Substitutions in a nanobody designed against a LytTR family transcriptional regulator

The target is a LytTR family transcriptional regulator from Rhodocytophaga rosea, possibly a single domain of it.

Target sequence: MLCLYSEEKETFVLTHDNKTYLIDLSLDKLAEQLPASLFFRANRKFIVAATIVNSMQADTYGKLLVHLKAHPKLPPNLTISRDKAPAFRQWLKR

Starting nanobody, numbered sequentially along the chain: DVQLVESGGGLVQPGGSLRLSCAASGRTISTDSVGWFRQAPGKAREFVVAITRSGRTYDAVSLEGRFTISRDNAKNTVYLQINSLRPEDTAVYYCASTTIYLSSGLEIEELYFYWGQGTLVTVSS

A model of the two together, with the target as the first chain:
Amino acid sequence: MLCLYSEEKETFVLTHDNKTYLIDLSLDKLAEQLPASLFFRANRKFIVAATIVNSMQADTYGKLLVHLKAHPKLPPNLTISRDKAPAFRQWLKR
Amino acid sequence: DVQLVESGGGLVQPGGSLRLSCAASGRTISTDSVGWFRQAPGKAREFVVAITRSGRTYDAVSLEGRFTISRDNAKNTVYLQINSLRPEDTAVYYCASTTIYLSSGLEIEELYFYWGQGTLVTVSS
Repeated sequence: MLCLYSEEKETFVLTHDNKTYLIDLSLDKLAEQLPASLFFRANRKFIVAATIVNSMQADTYGKLLVHLKAHPKLPPNLTISRDKAPAFRQWLKR
Repeated sequence: DVQLVESGGGLVQPGGSLRLSCAASGRTISTDSVGWFRQAPGKAREFVVAITRSGRTYDAVSLEGRFTISRDNAKNTVYLQINSLRPEDTAVYYCASTTIYLSSGLEIEELYFYWGQGTLVTVSS
């Protein structure tokens, strides 16, 4: 599982075989149920596995710009808020 | 740490039956969905059957109901009963569990986070 994302009020799972699956659970419910060691709720639209993170850099406001592995269904990067940035860094360190 | 250990595999004749066990340690699996997958030589791993935390079961349609899953929460163990065994059932059978409450998608192996090492079932005359 590479990531889970919300699109048009539906939740999708992107898997390692580059397939997408519709899941009848919200990202909020999934964030409660997924193993926190394996997944991070990056923002309202995405929950990510560490394996899709290529790199990250902080901006001057303390947000993290996270570069993702190239995939047609994924944006090239995500922004993680200042409030979540310390947790994201700690999660990646493991 | 979470560990799933399959047992009960072996050599059986066509038409026979076999019961596999999946014993869990490190977490109580009564709150998990548990699935059985199998991998035949030279083939991709495929879904066999799953049981949800509520006790509902889902099986692969192609297996024609020959595979029955059950759960014994007191023993933290899940079972796979295989009936009317055929040579094409020869495979390594894996137990897996997920913490997600799913009403669908239980056949998707990437939704399972804990996996056993597998137990070999060989069906030959």

All structures and outcomes described here are computed predictions, and none has been measured in the laboratory.

Step 1. S103T leaves predicted affinity essentially unchanged. Ser103, in the binder's CDR3 loop, only grazes target Asp24, and threonine does the same. The added methyl group appears to find nothing to pack against, and the starting design remains the incumbent.

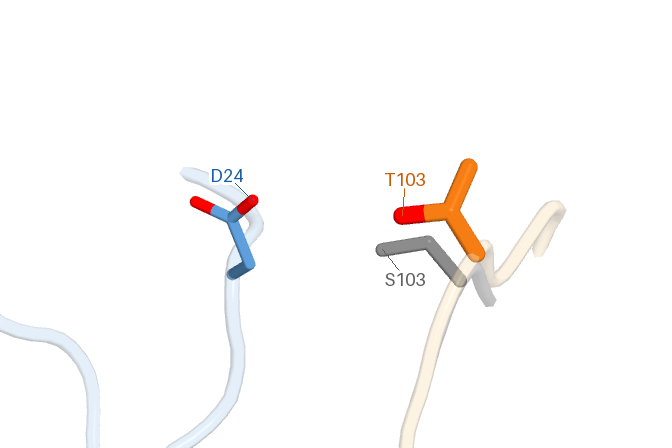
S103T beside target Asp24, with the old side chain in gray, the new one in orange and the target in blue, as in all the close-ups. Throughout, dashed lines are the polar contacts of just the one model drawn; the text counts only contacts that most of the models share.

Step 2. With I100L, predicted affinity is much higher. Ile100 in CDR3 packs against target Leu30, in a helix, and Leu34, in a loop. Leucine keeps both contacts and also reaches target Leu25 and Gln33. The two side chains are equal in size, but leucine branches one carbon farther from the backbone, which probably lets it fit this largely hydrophobic patch more closely. The variant becomes the incumbent.

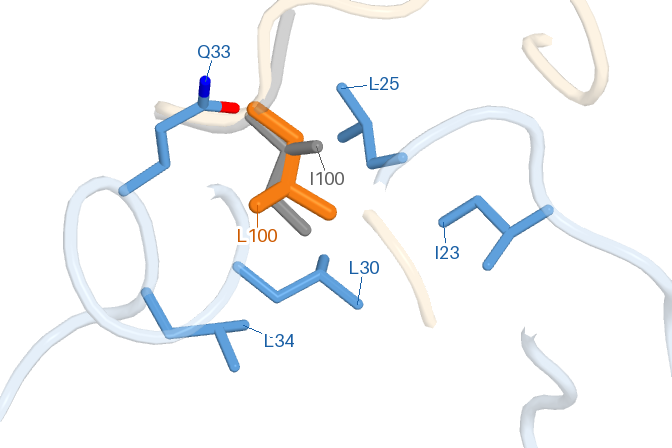
I100L with target Ile23, Leu25, Leu30, Gln33 and Leu34.

Step 3. F113M lowers predicted affinity. The ring of Phe113, in CDR3, lies against a nonpolar cluster of target loop residues: Met1, Leu34, Pro35 and Phe39. Methionine holds on to Met1 and Pro35 but loses Leu34 and Phe39. Although hydrophobic, its narrow, flexible chain seems unable to cover the surface that a flat ring spans. Phe113 is retained.

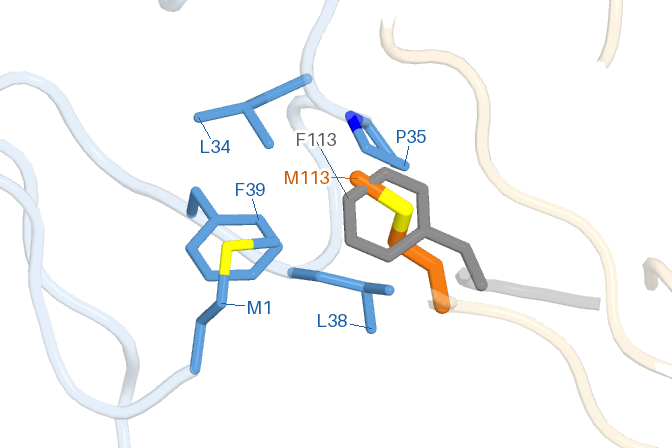
F113M with target Met1, Leu34, Pro35, Leu38 and Phe39.

Step 4. Predicted affinity is far lower after E110R. Glu110 in CDR3 forms hydrogen bonds to the backbone of target Met1 and His16 and packs against Thr15 and His16, although it sits near the like charge of target Asp17. The arginine variant yields no reliable model of the complex, so its contacts cannot be described. A likely cause is that a long, positively charged hydrogen-bond donor cannot replace a carboxylate acceptor, whatever attraction Asp17 might offer. The substitution is discarded.

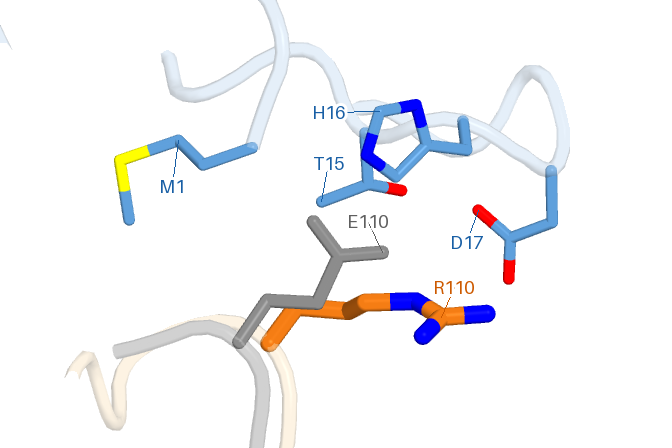
E110R with target Met1, Thr15, His16 and Asp17.

Step 5. Y101R gives a lower predicted affinity. Tyr101 in CDR3 packs against target Gln33 and hydrogen-bonds to it through its own backbone. With arginine the binder shifts on the target, and residue 101 instead makes a backbone-to-backbone hydrogen bond with target Asp24 and packs against Asp24 and Leu25. Binder Leu111 gains contacts with target Thr15 and Tyr21, but binder Thr99 loses its hydrogen bond to the Gln33 backbone, and binder Leu100 leaves target Leu25 and Leu30. The new contacts apparently do not make up for the weakened hold on the helix. Tyr101 stays.

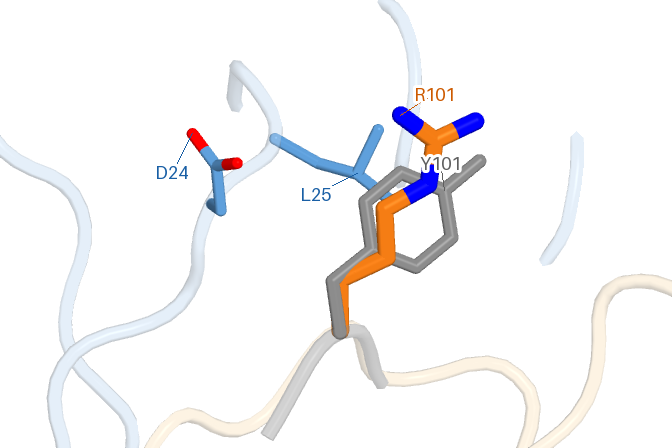
Y101R with target Asp24 and Leu25, the old binder superposed on the new pose.

Step 6. For L102F, predicted affinity falls sharply. Leu102 in CDR3 packs against target Ile23, whereas phenylalanine lies against target Leu25. Binder Leu100 loses its own contact with Leu25, and binder Ser103 gains a backbone hydrogen bond to target Asp24. The larger, more rigid ring may be hard to accommodate in this part of the loop, though this exchange of contacts does not by itself explain so large a drop. The incumbent keeps Leu102.

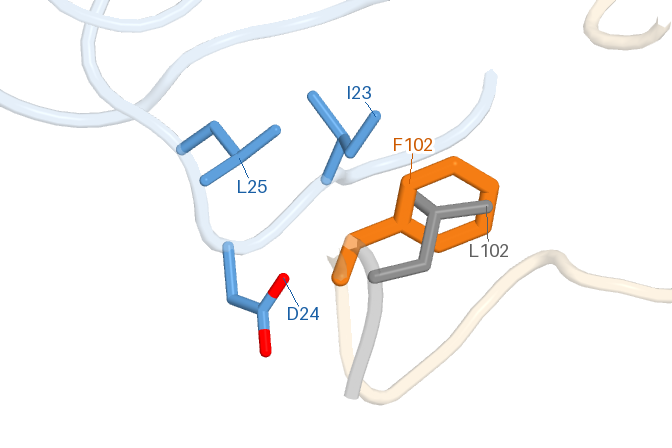
L102F with target Ile23, Asp24 and Leu25.

Step 7. Y101M makes no appreciable difference to predicted affinity. Like tyrosine, methionine packs against target Gln33 and preserves the backbone hydrogen bond to it. That bond needs no particular side chain, so the aromatic ring and its hydroxyl appear dispensable. Together with step 5, this suggests that position 101 accepts an uncharged side chain that leaves the pose intact. With nothing gained, the incumbent stands.

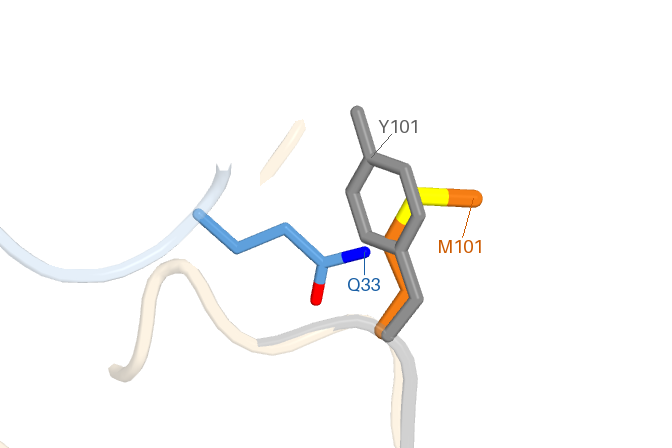
Y101M with target Gln33.

Step 8. Predicted affinity is lower with Y114L. Tyr114 in CDR3 makes only glancing contact with target Pro35, and leucine has no persistent contact with the target. Aromatic rings often pair well with proline, but so light a touch is an incomplete explanation, and the tyrosine may also help support the binder's own loop. The substitution is not kept.

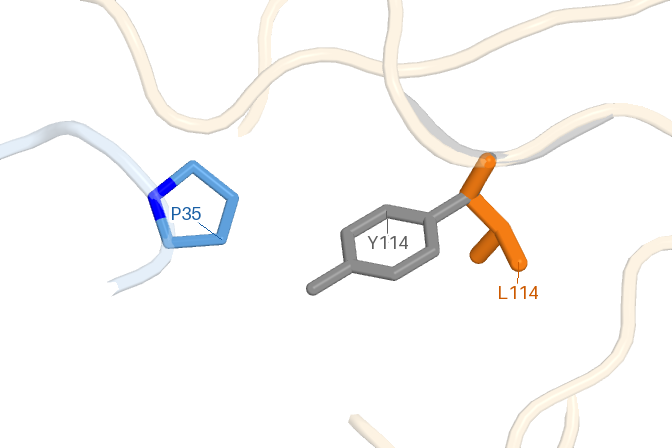
Y114L with target Pro35.

Step 9. E110D raises predicted affinity. Aspartate keeps glutamate's hydrogen bonds to the backbone of target Met1 and His16 and its packing against Thr15 and His16. It adds packing against Met1 and a further hydrogen bond to His16, and its charge is no longer close to target Asp17. Elsewhere, binder Leu100 loses contact with target Leu25. The carboxylate is probably what this site chiefly needs, and the shorter side chain may place it somewhat better in this design. Asp110 is carried forward in the new incumbent.

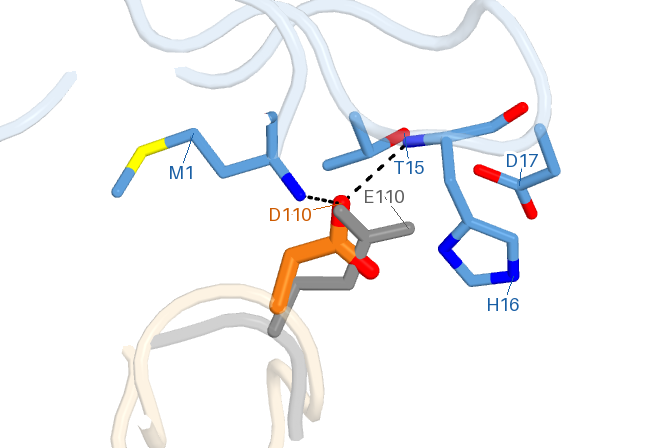
E110D with target Met1, Thr15, His16 and Asp17.

Step 10. F113L results in much lower predicted affinity. Leucine still packs against target Met1, Leu34 and Pro35 but does not reach Phe39. Binder Leu100 also loses target Gln33, and binder Leu111 loses target Ile23. Methionine and leucine both give up Phe39, which suggests that an aromatic ring is needed to span this cluster. The wider loosening may contribute to the larger drop seen here. Phe113 again stays.

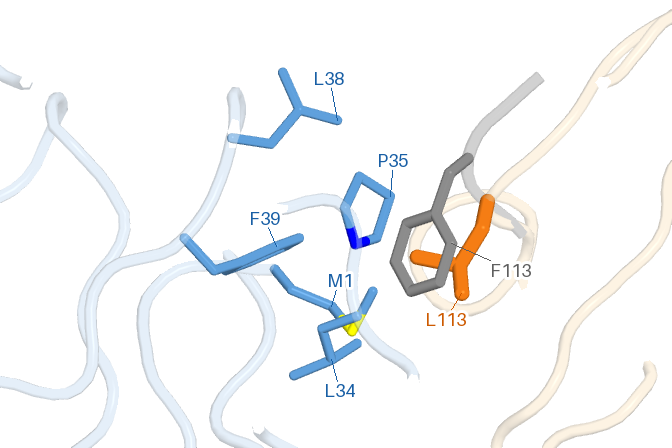
F113L with target Met1, Leu34, Pro35, Leu38 and Phe39.

Step 11. S103T, now made in the design carrying Leu100 and Asp110, leaves predicted affinity about level. Serine and threonine each just brush target Asp24. Binder Phe113 picks up a contact with target Leu38, without a discernible benefit. The incumbent is unchanged.

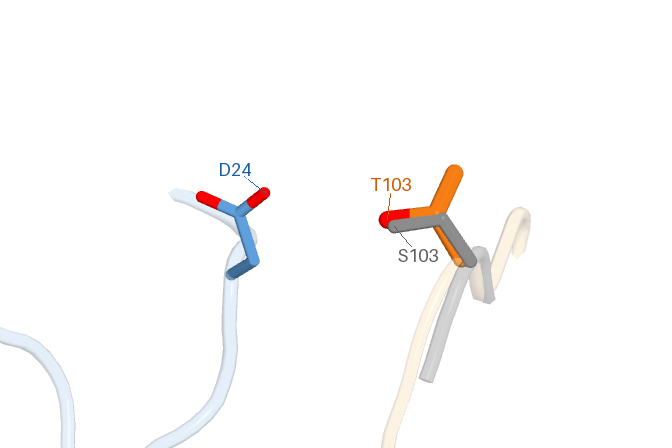
S103T with target Asp24.

Step 12. Predicted affinity is higher with G105L. Gly105 in CDR3 has no side chain and no lasting contact with the target. Leucine packs against target Tyr21, in a strand, and Ile23, in the loop just beyond, while binder Leu111 gives up its contact with Ile23. The gain plausibly comes from covering more of this aromatic and aliphatic surface with a hydrophobic side chain. This variant becomes the incumbent.

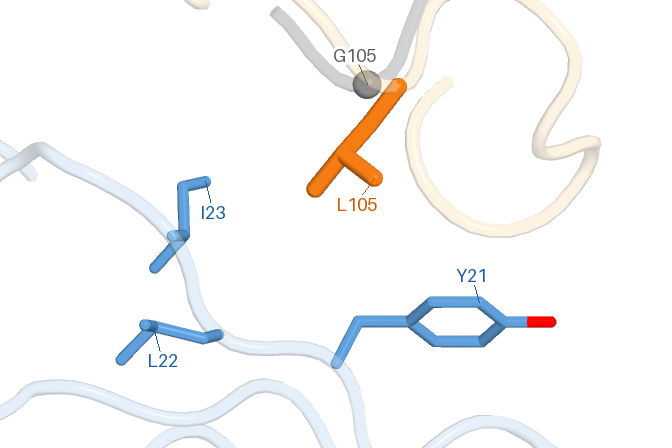
G105L with target Tyr21, Leu22 and Ile23.

Step 13. L102F, made in the presence of Leu105, lowers predicted affinity steeply. Here Leu102 only skims target Ile23, and phenylalanine packs against it. The closer contact does not account for the outcome. Since the ring is costly whether it lies on target Leu25, as in step 6, or on Ile23, its bulk or shape may strain the binder's loop. Leu102 is retained.

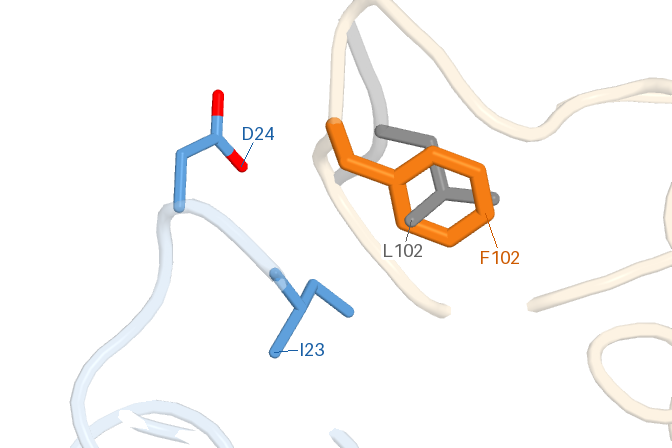
L102F with target Ile23 and Asp24.

Step 14. With S103T in the current incumbent, predicted affinity is effectively the same. Neither serine nor threonine now keeps a stable contact with the target. As in steps 1 and 11, the position seems too peripheral for a methyl group to matter, and serine stays.

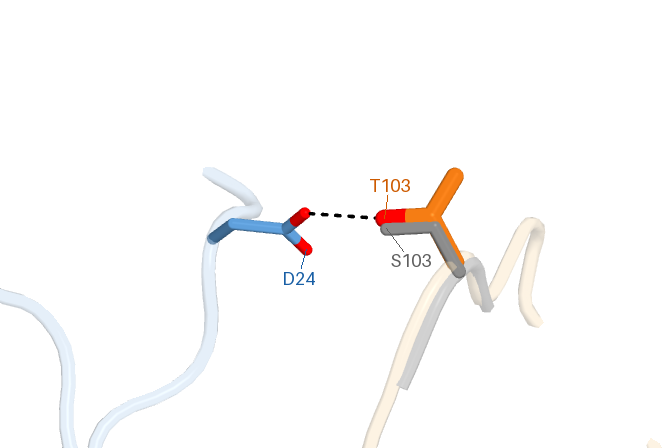
S103T with target Asp24.

Step 15. T99H brings a large fall in predicted affinity. Thr99 in CDR3 hydrogen-bonds to the backbone of target Gln33. Histidine also makes this bond and adds packing against Gln33 and Pro35, so the contacts offer no direct explanation. The imidazole may be too bulky for a place suited to a small polar residue, or the loop may depend on threonine for its shape. The substitution is discarded.

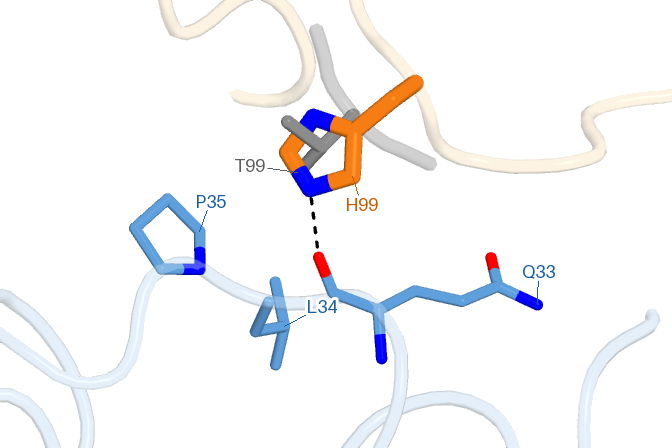
T99H with target Gln33, Leu34 and Pro35.

Step 16. The reversion D110E leaves predicted affinity roughly where it was. Glutamate keeps the hydrogen bonds to the backbone of target Met1 and His16, as well as the further bond to His16. It loses the packing against Met1 and again lies near target Asp17. The advantage of aspartate in step 9 therefore seems to depend on the surrounding design, and nearness to Asp17 is not evidently costly in itself. Either carboxylate serves here, and the incumbent keeps Asp110.

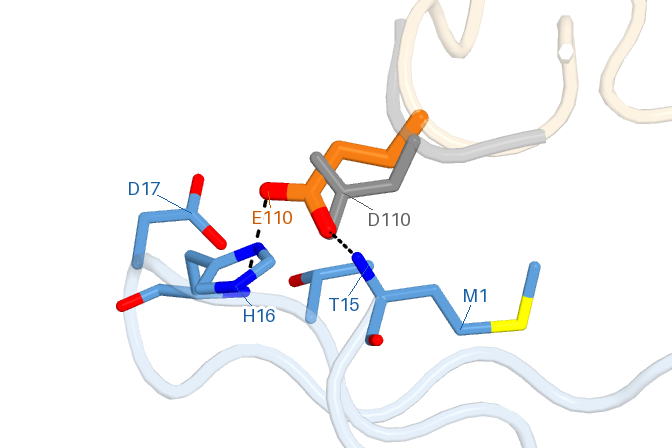
D110E with target Met1, Thr15, His16 and Asp17.

Step 17. After L100A, predicted affinity is lower. Leu100 packs against target Leu30, Gln33 and Leu34, whereas alanine only grazes Leu30 and Gln33 and no longer reaches Leu34. A methyl group presumably leaves the patch underfilled. Taken with step 2, this suggests that both the size and the branching of the side chain matter. Leu100 is retained.

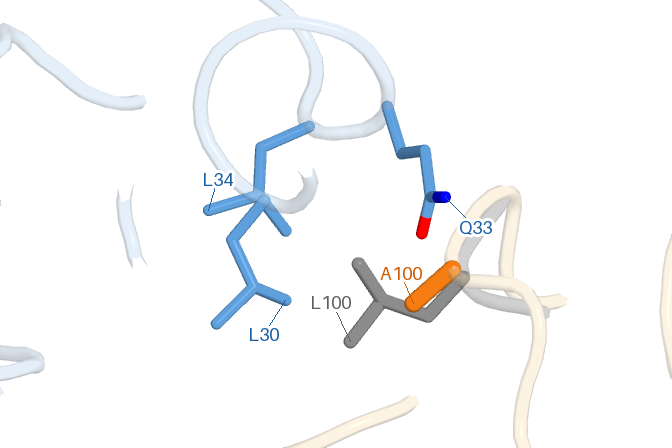
L100A with target Leu30, Gln33 and Leu34.

The best design overall is the incumbent from step 12, which carries I100L, G105L and E110D. Its predicted affinity is much higher than that of the starting nanobody, and its interface is modelled with confidence.

Final sequence: DVQLVESGGGLVQPGGSLRLSCAASGRTISTDSVGWFRQAPGKAREFVVAITRSGRTYDAVSLEGRFTISRDNAKNTVYLQINSLRPEDTAVYYCASTTLYLSSLLEIEDLYFYWGQGTLVTVSS

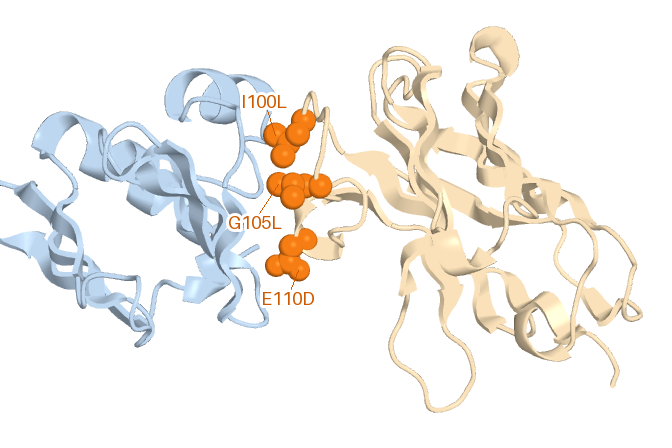
The whole final complex, with the target in pale blue, the binder in pale orange and the side chains that differ from the start as orange spheres.

Against this target, the predictions favor a CDR3 that covers several nonpolar patches and is held by hydrogen bonds. Binder position 100 does best with leucine, ahead of isoleucine or alanine, against target Leu30, Gln33 and Leu34. Position 113 favors phenylalanine across target Met1, Leu34, Pro35, Leu38 and Phe39, with tyrosine at 114 beside Pro35. Position 105 favors leucine over glycine against target Tyr21 and Ile23. Binder Ile108 on target Tyr21 and binder Leu111 on target Val13 complete the packing, although neither was varied.

For the polar contacts, the predictions favor an acidic side chain at binder position 110, bonded to target Met1 and His16, with aspartate at least as good as glutamate. They also favor the small threonine at 99, bonded to the backbone of target Gln33. Position 101 bonds to Gln33 through its own backbone and accepts tyrosine or methionine, while 103 accepts serine or threonine. The changes to avoid are arginine at 101 or 110, aliphatic replacements for the rings at 113 and 114, and bulkier rings at 99 and 102, which lower predicted affinity even when they add contacts.